The target is a baseplate assembly protein from Pseudomonadota, or possibly one domain of it.

Target sequence: MTGLNPDTGRAIDPRSDEYVILSATDVLTTPIGSRVMLRAYGSHLSDLVDQPNTPITRQRLYGATALALLLWHRASRLKSVRLVGEGSSAELQLDLVRTDLPRPRALSMSLPLRAVATRH

Starting nanobody, numbered sequentially along the chain: QVKLEESGGGSVQTGGSLRLTCAASGRTVSLRAMGWFRQAPGKEREFVSGISSNGLLTGYADSVKGRFTISRDNAKNTVDLQMNSLKPEDTAIYYCAAVRRGGRPLLDDDDNYWGQGTQVTVSS

Predicted starting complex, target first:
């Protein structure tokens, strides 16, 4: 079974790193309560990105990321997350381990915080 | 809720043409990429073609490249698939599919949108 890439409309392989990154991005950028058929799906990141950049806010960002992926992203486990950059260039850098393969495999991704804040 | 409704299916002889239309209704502002899949009897559903939200990027399965053209009209909330040089192998039920903003790629996900399908039959 192939899927449809939401940005390009091209076929995407569900076993590819691209799919894992897109599905993790979807979990993290979807506000909890925004999906009609699955209201618990998503993350609290959208509630956190406008808060002051303090050590407590950073810990909340990390916890929200870890919880959302634990609950909704079974293809991977989160190894680490850190906030890098400031202002409009701020992003979360995630180190994942793919657990949907015969052997675990490392995968890194970045999620710009502005991608979370572009809620419509 | 978004509803997708396909039209334009039917029977045609080999070498003929058909134009499928998918009309989207409801809360369409959330829609992003849209596309077409097909399922022949006894086979798995397969990707045919897809198009980005602004219409500038397209994708095609190798089996239809050069024969099918996908296009999108966001003012009408429609996506069309022009199918030329049809072959008996193109016989299938054609399904329109759509991915919403924040949606997962389409992999039999109930939260993405599917039409009910339209039959295309190509006779020799």
């Amino acid at each position: 079974m192939t899927g449809l890439n939401p940005d390009t409309g091209r076929a995407i392989d569900p076993r590819s790193d691209e799919y894992v990154i897109l599905s993790a991005t979807d979990v993290l950028t979807t506000p909890i309560g925004s999906r009609v058929m699955l209201r618990a799906y998503g993350s609290h990141l959208s509630d956190l990105v406008d808060q002051p950049n303090t050590p407590i806010t950073r810990q909340r960002l990390y916890g929200a990321t870890a919880l959302a992926l634990l609950l909704w992203h079974r293809a991977s486990r989160l190894k680490s997350v850190r906030l890098v950059g400031e202002g409009s260039s701020a992003e979360l850098q995630l180190d994942l381990v793919r657990t949907d393969l015969p052997r675990p495999r490392a995968l890194s991704m970045s999620l710009p915080l502005r991608a979370v804040a572009t809620r419509h | 809720q978004v509803k997708l409704e396909e039209s334009g299916g039917g029977s045609v002889q080999t070498g003929g043409s058909l134009r499928l239309t998918c009309a989207a209704s409801g809360r369409t502002v959330s829609l992003r990429a849209m596309g077409w899949f097909r399922q022949a009897p006894g086979k798995e559903r397969e990707f045919v073609s897809g198009i980005s939200s602004n219409g500038l990027l397209t994708g095609y399965a190798d089996s239809v490249k050069g024969r099918f053209t996908i296009s999108r009209d966001n003012a009408k909330n429609t996506v069309d698939l022009q199918m030329n040089s049809l072959k008996p192998e193109d016989t299938a039920i054609y399904y329109c599919a759509a991915v919403r903003r924040g949606g997962r790629p389409l992999l039999d996900d109930d939260d993405n949108y599917w039409g009910q399908g339209t039959q295309v039959t190509v006779s020799s």

All structures are predicted, and each outcome is computed from the modelled interface rather than measured.

The first mutant, I51V/S53N/L106A, is predicted to bind better than the starting design and becomes the reference. In the binder's CDR2, Val51 grazes target Thr8 and Gly9 as isoleucine did, and position 53 still has no steady partner. In CDR3, the smaller Ala106 brushes target Gly3. Binder Phe37, Arg104 and Pro105 gain packing on target Gly3, Tyr19 and Pro6 respectively, while Phe47 leaves target Leu4. Trimming position 106 may let the loop settle closer, although no edit is isolated.

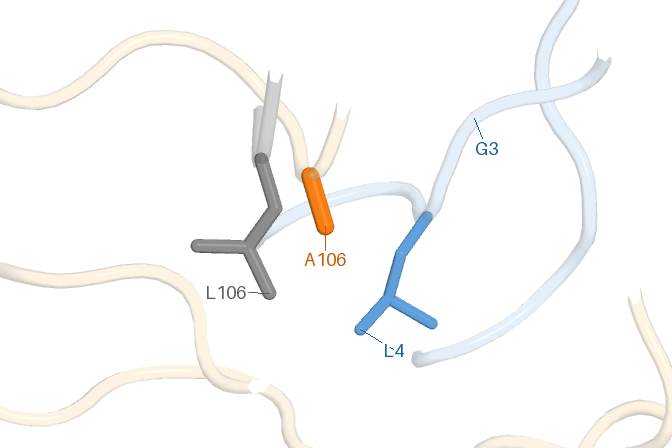
L106A beside target Gly3 and Leu4, with the old side chain gray, the new one orange and the target's residues blue. Dashes in these pictures mark polar contacts in a single prediction; the text counts only contacts that most of the models share.

Where A33L/L57G/G102P is made, predicted affinity falls steeply, and no reliable complex emerges. In the reference, CDR1 Ala33 lies against target Pro6 and Leu4, with a backbone hydrogen bond to the proline. Leucine may crowd this close approach, while glycine at binder position 57 removes a side chain that rests on target Thr8. Binder Gly102 had only glancing contacts.

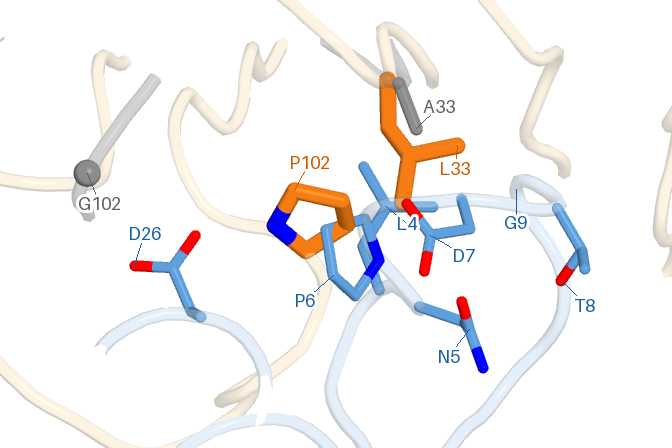
A33L and G102P, overlaid on the earlier pose, near target Leu4 to Gly9 and Asp26.

The G35F/V51S/S52H form is modelled to perform far worse than the reference, with no dependable placement on the target. Binder Gly35 sits just beside target Leu4, and binder Ser52 against target Thr8. Both are replaced by rings that may not fit, and serine at 51 could weaken the nanobody's hydrophobic core.

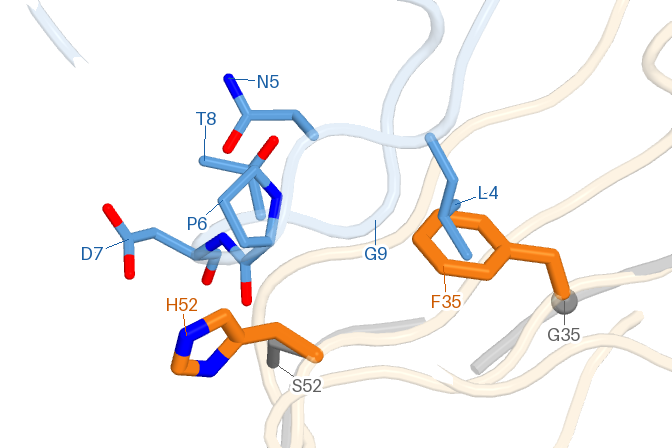
S52H and G35F, overlaid on the earlier pose, beside target Leu4 to Gly9.

Predicted affinity following R100H/A106T/L107K is maintained, and the reference stays. Histidine at binder position 100 eases a close approach of like charges with target Arg35, but Thr106 and Lys107 give up the contacts with target Gly3 and Pro14. The pose shifts, so that binder Arg101 gains a backbone hydrogen bond to target Arg35 while Arg104 and Pro105 leave target Tyr19 and Pro6. Gains and losses appear to cancel.

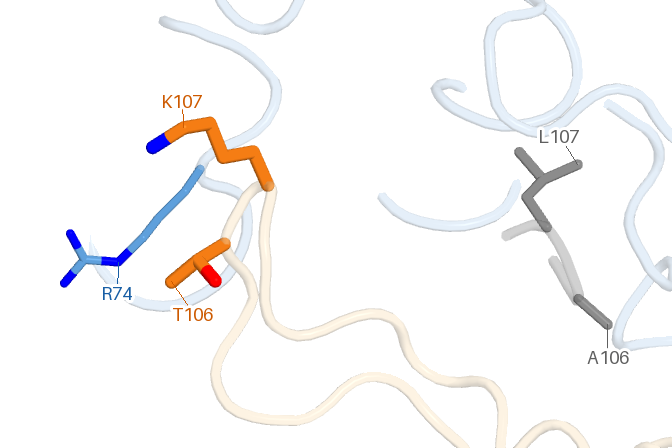
A106T and L107K near target Arg74, with the old binder laid onto the new pose.

Applied to the reference, G50M/G103D/A106V is predicted to be highly detrimental to binding, and the complex becomes uncertain. Binder Gly50 in CDR2 forms a backbone hydrogen bond with target Gly9, which may leave no room for methionine. Aspartate at binder position 103 could also be repelled by the nearby target Asp26.

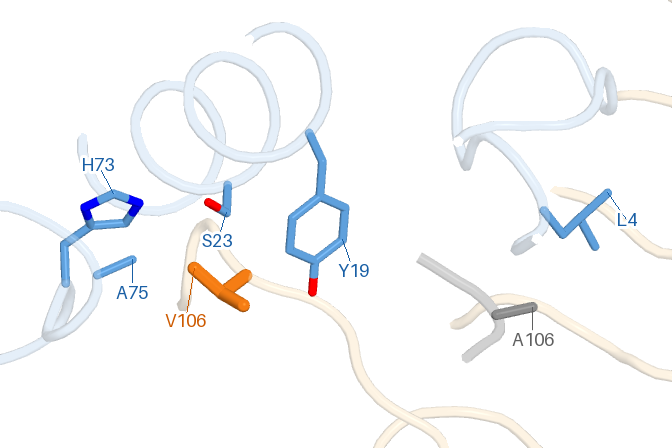
A106V, overlaid on the earlier pose, with target Leu4, Tyr19, Ser23, His73 and Ala75.

With R32Y/R101G/A106T, computed affinity drops sharply and no convincing binding mode remains. In the reference, CDR1 Arg32 lies on target Pro6 and forms salt bridges with target Asp7 and Asp26, which tyrosine cannot reproduce. Binder Arg101 only skims target Arg35, but its removal takes away another positive charge. Thr106 appeared in a neutral mutant, so suspicion falls mainly on the lost arginines.

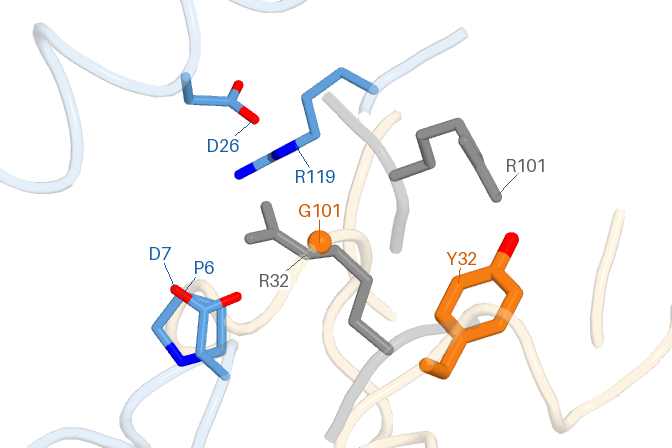
R32Y and R101G, overlaid on the earlier pose, with target Pro6, Asp7, Asp26 and Arg119.

Against the target, the V99P/R100K/G102P form is predicted to perform worse than the reference, and its orientation is unresolved. Binder Val99 had rested on target Leu4 and Pro6, and lysine at 100 retains the positive charge that lay near target Arg35. The prolines restrict the CDR3 backbone, but the contacts do not identify the cause of the loss.

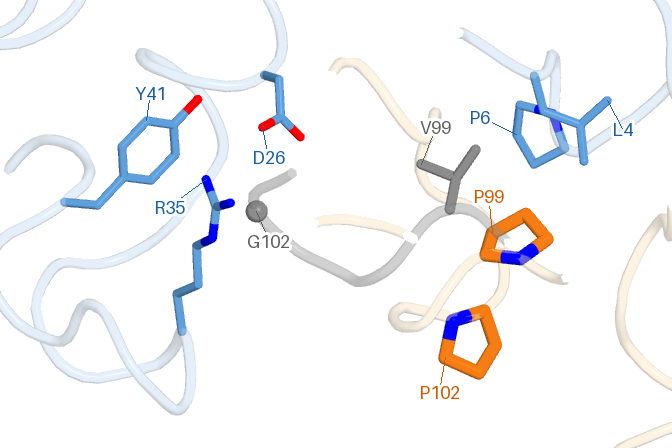
V99P and G102P with target Leu4, Pro6, Asp26, Arg35 and Tyr41.

Modelled affinity following M34N/A106L/L107V decreases greatly, without a credible complex. Binder Met34 only grazes target Leu4, but this position normally faces the nanobody core, where asparagine is poorly suited. In CDR3, leucine returns to 106 beside target Gly3, and valine shortens the side chain that reached target Pro14.

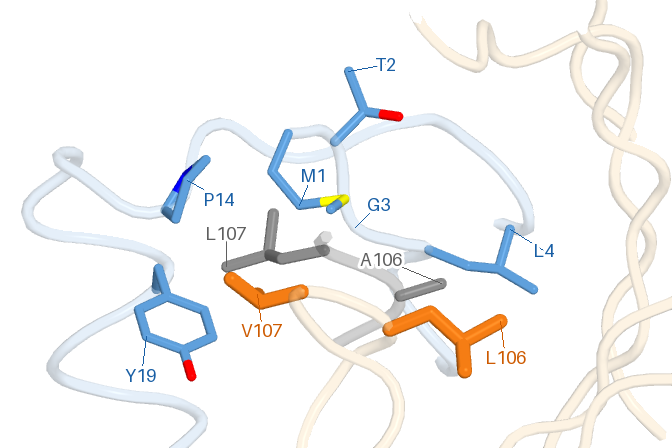
L107V and A106L with target Met1 to Leu4, Pro14 and Tyr19.

The G102P/L107F/D109P edits are predicted to be beneficial for binding, and this mutant becomes the reference. Binder Gly102 had merely brushed target Asp26, Arg35 and Tyr41. In a shifted pose, Pro102 nestles against target Pro6 and the helical face formed by Tyr19, Leu22, Ser23 and Asp26, and binder Arg101 gains a salt bridge to that aspartate. Phe107 and Pro109 make no steady contact here. The proline ring plausibly suits this partly hydrophobic surface, but G102P also appeared in two weaker mutants, so any benefit depends on the accompanying edits.

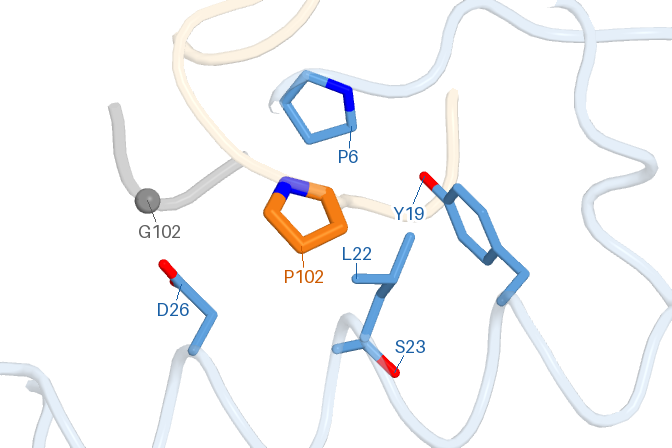
G102P with target Pro6, Tyr19, Leu22, Ser23 and Asp26, the old binder laid onto the new pose.

Where S52T/G103D/D110E is made, predicted affinity slips. Binder Thr52 keeps serine's contact with target Thr8, but Asp103 loses the backbone hydrogen bond that glycine made to target Tyr19, and Glu110 gives up contact with target Met37. Binder Phe47 also leaves target Leu4, and Thr58 loses its hydrogen bond to target Arg10. Both mutants carrying G103D fare poorly, which suggests that this part of CDR3 benefits from glycine's flexibility.

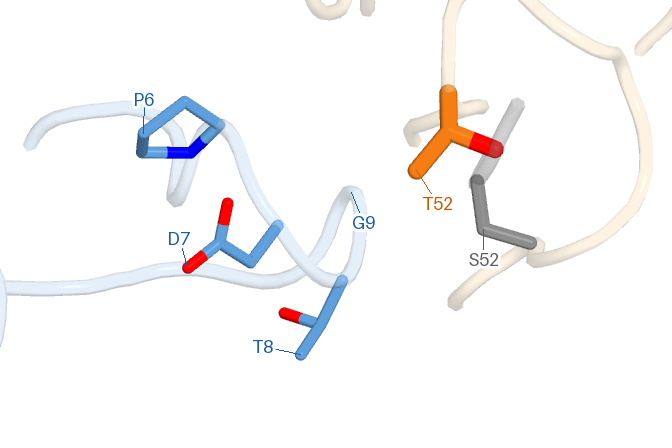
S52T beside target Pro6, Asp7, Thr8 and Gly9.

The M34E/L57P/R101T form performs far worse than the reference in prediction, and cannot be placed reliably. Threonine removes the salt bridge from binder Arg101 to target Asp26, although it also removes a charge near target Arg35 and Arg119. Glutamate at 34 probably buries a charge in the nanobody, and proline at 57 may distort CDR2 where leucine covered target Thr8.

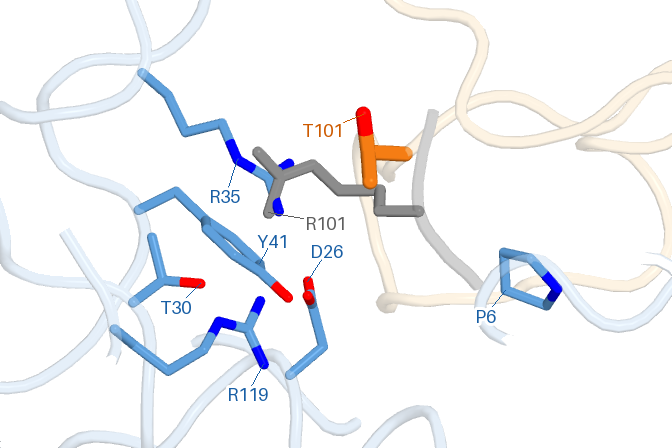
R101T with target Pro6, Asp26, Thr30, Arg35, Tyr41 and Arg119.

Computed affinity following T28S/V51L/V99P increases, and these edits are carried into the reference. The edited binder residues gain no contacts themselves: Ser28 stays clear of the target, Leu51 only skims target Gly9, and Pro99 keeps target Leu4 while releasing Pro6. Instead the pose shifts. Binder Asn53 and Gly59 form backbone hydrogen bonds with target Pro6 and Gly9, and framework Arg45 meets target Thr2, while binder Arg32 loses its hold on target Pro6 and Asp7. In this arrangement binder Phe107 lies against the target helix. The gain seems to come from reseating the loops, and since V99P was earlier part of a weaker mutant, context evidently matters.

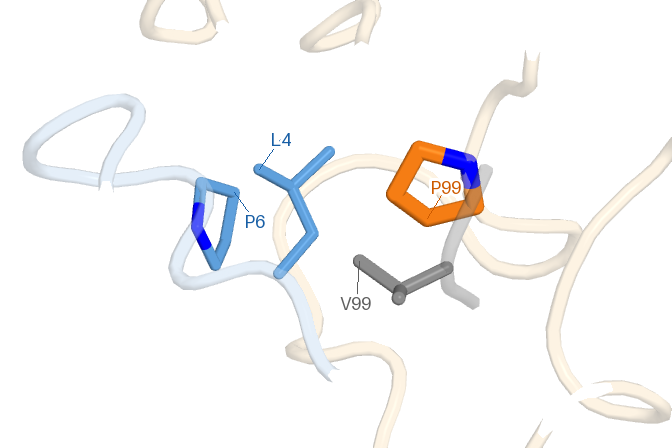
V99P beside target Leu4 and Pro6.

Applied to this reference, A33D/L51Y/F107I is predicted to be very harmful to binding, leaving no well-defined complex. Binder Phe107 spans target Ile12, Tyr19, Leu22, Ser23 and Asp26, a broad surface that isoleucine would probably cover less well. Aspartate at binder position 33 sets a charge against the nonpolar target Pro6, and tyrosine may be too large at 51.

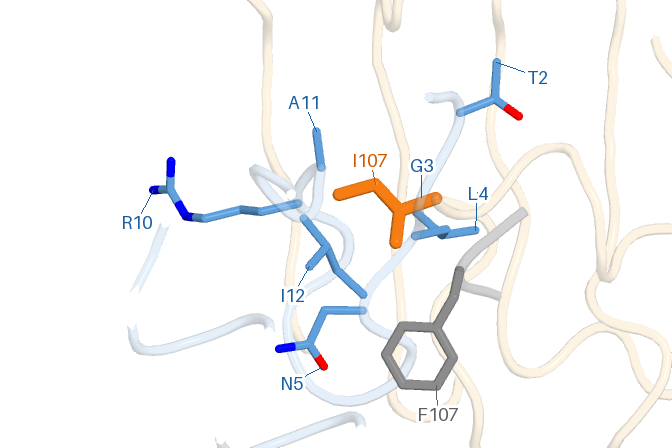
F107I, overlaid on the earlier pose, with target Thr2 to Asn5 and Arg10 to Ile12.

When L51R/R100E/F107L is introduced, modelled affinity collapses and the binding mode is lost. Binder Arg100 has no steady partner in the reference, so its contacts say little about the charge reversal. Likelier causes are a charge at the normally inward-facing position 51 and the loss of the aromatic ring at 107 from the target helix.

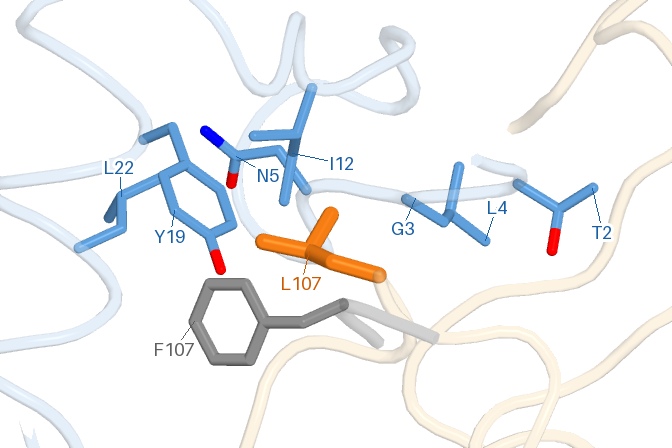
F107L, overlaid on the earlier pose, with target Thr2 to Asn5, Ile12, Tyr19 and Leu22.

The N53L/R104N/F107Y form is expected to perform far worse than the reference, with no trustworthy pose. Binder Arg104 forms a salt bridge with target Asp26 and hydrogen bonds with target Thr29 and Thr30, and asparagine has neither its reach nor its charge. Tyrosine keeps the ring at 107 but adds a hydroxyl that may be hard to bury, while leucine at 53 could disturb the backbone bond to target Pro6.

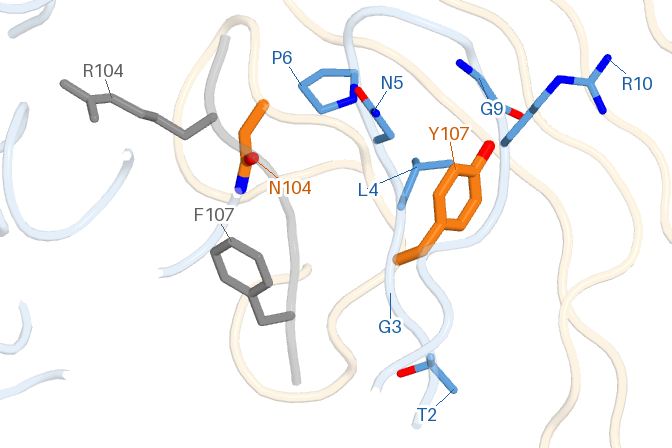
F107Y and R104N, overlaid on the earlier pose, with target Thr2 to Pro6, Gly9 and Arg10.

Predicted affinity following N53S/T58K/A106I decreases severely, and the models settle on no clear complex. In the reference, the backbones of binder Asn53 and Ala106 bond to those of target Pro6 and Leu4. Serine may support the CDR2 turn less well in this pose, and isoleucine may obstruct the close approach at 106. Lysine at binder position 58 also brings a positive charge toward target Arg10.

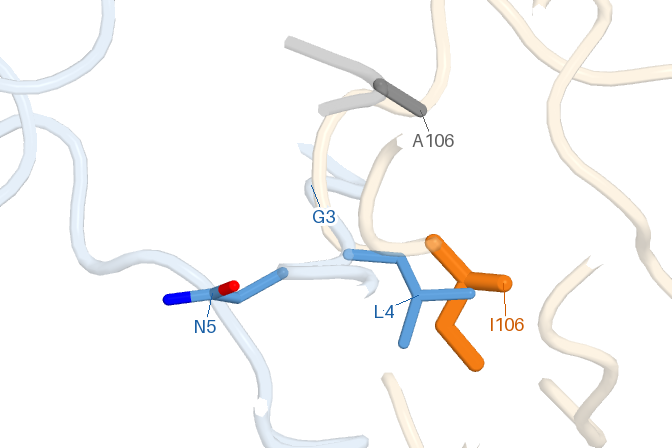
A106I, overlaid on the earlier pose, beside target Gly3, Leu4 and Asn5.

The N53M/T58S/R101D edits are predicted to be strongly detrimental, with no stable placement found. Aspartate at binder position 101 might suit target Arg35, but it turns the salt bridge with target Asp26 into a likely repulsion. Every mutant replacing Arg101 fares much worse, though each carries other edits, here the loss of Asn53 beside target Pro6 and a smaller residue at the lightly engaged position 58.

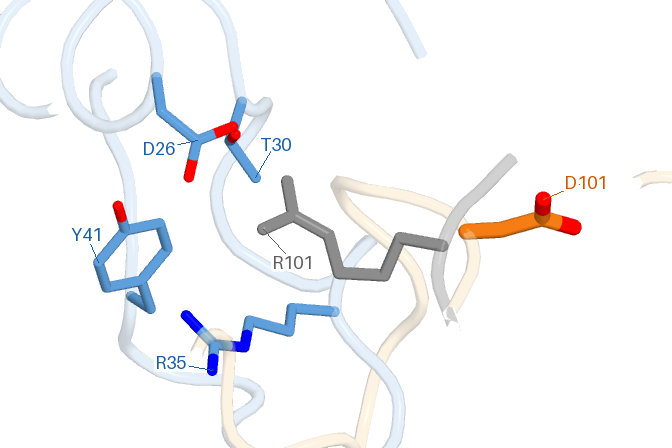
R101D, overlaid on the earlier pose, with target Asp26, Thr30, Arg35 and Tyr41.

Where N53S/A106L/F107L is made, computed affinity plunges and the pose is again undetermined. All three edits restore residues of the starting nanobody, yet those positions now make different contacts: the backbone bonds to target Pro6 and Leu4 and the aromatic packing on the helix. Residues tolerated in the original pose apparently do not suit the shifted one.

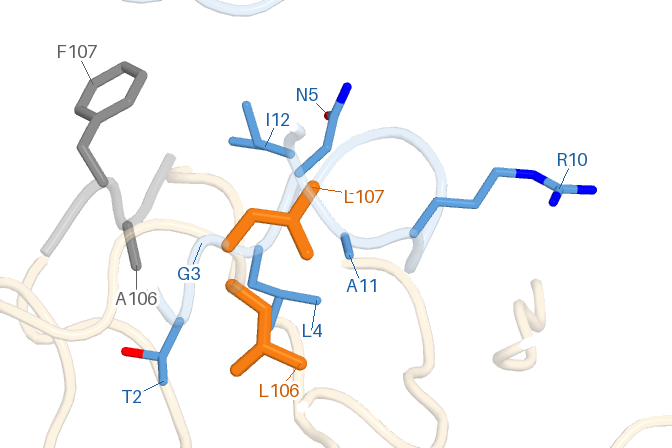
F107L and A106L, overlaid on the earlier pose, with target Thr2 to Asn5 and Arg10 to Ile12.

The best design overall carries T28S/I51L/S53N/V99P/G102P/L106A/L107F/D109P. It is predicted to bind far better than the starting nanobody, although its interface is modelled with only moderate confidence.

Final sequence: QVKLEESGGGSVQTGGSLRLTCAASGRSVSLRAMGWFRQAPGKEREFVSGLSNNGLLTGYADSVKGRFTISRDNAKNTVDLQMNSLKPEDTAIYYCAAPRRPGRPAFDPDDNYWGQGTQVTVSS

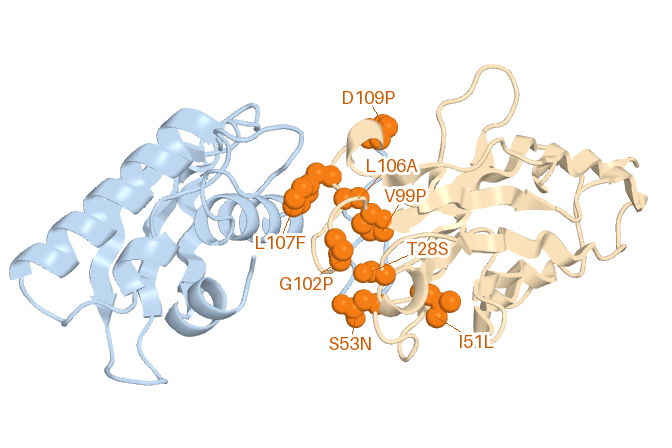
The final complex, with the target pale blue, the binder pale orange and the side chains that differ from the start as orange spheres.

The predictions favor a binder that closely follows the target's N-terminal loop while engaging the neighboring helix. Along the loop, binder Asn53, Gly59 and Ala106 make backbone hydrogen bonds to target Pro6, Gly9 and Leu4. Compact residues seem best here, including Ala33, Ser52 and Pro99, and glycine at 35 and 50. Binder Leu57 covers target Thr8, framework Phe47 lies on target Arg10 and Ala11, and binder Phe37, Arg45 and Trp114 surround target Thr2. On the helix, the models favor phenylalanine at binder position 107 against target Tyr19 and Leu22, arginines at 101 and 104 to pair with target Asp26, and Asp111 to meet target Arg35. Prolines at 99, 102 and 109 may help hold CDR3 in shape.

The predictions disfavor bulk where the backbones meet, charged or polar residues at the inward-facing positions 34 and 51, aspartate at 33, 101 or 103, and replacement of Asn53, Arg104 or Phe107 once this pose is established. Because every mutant combines several edits, these preferences are inferences from recurring patterns rather than isolated effects.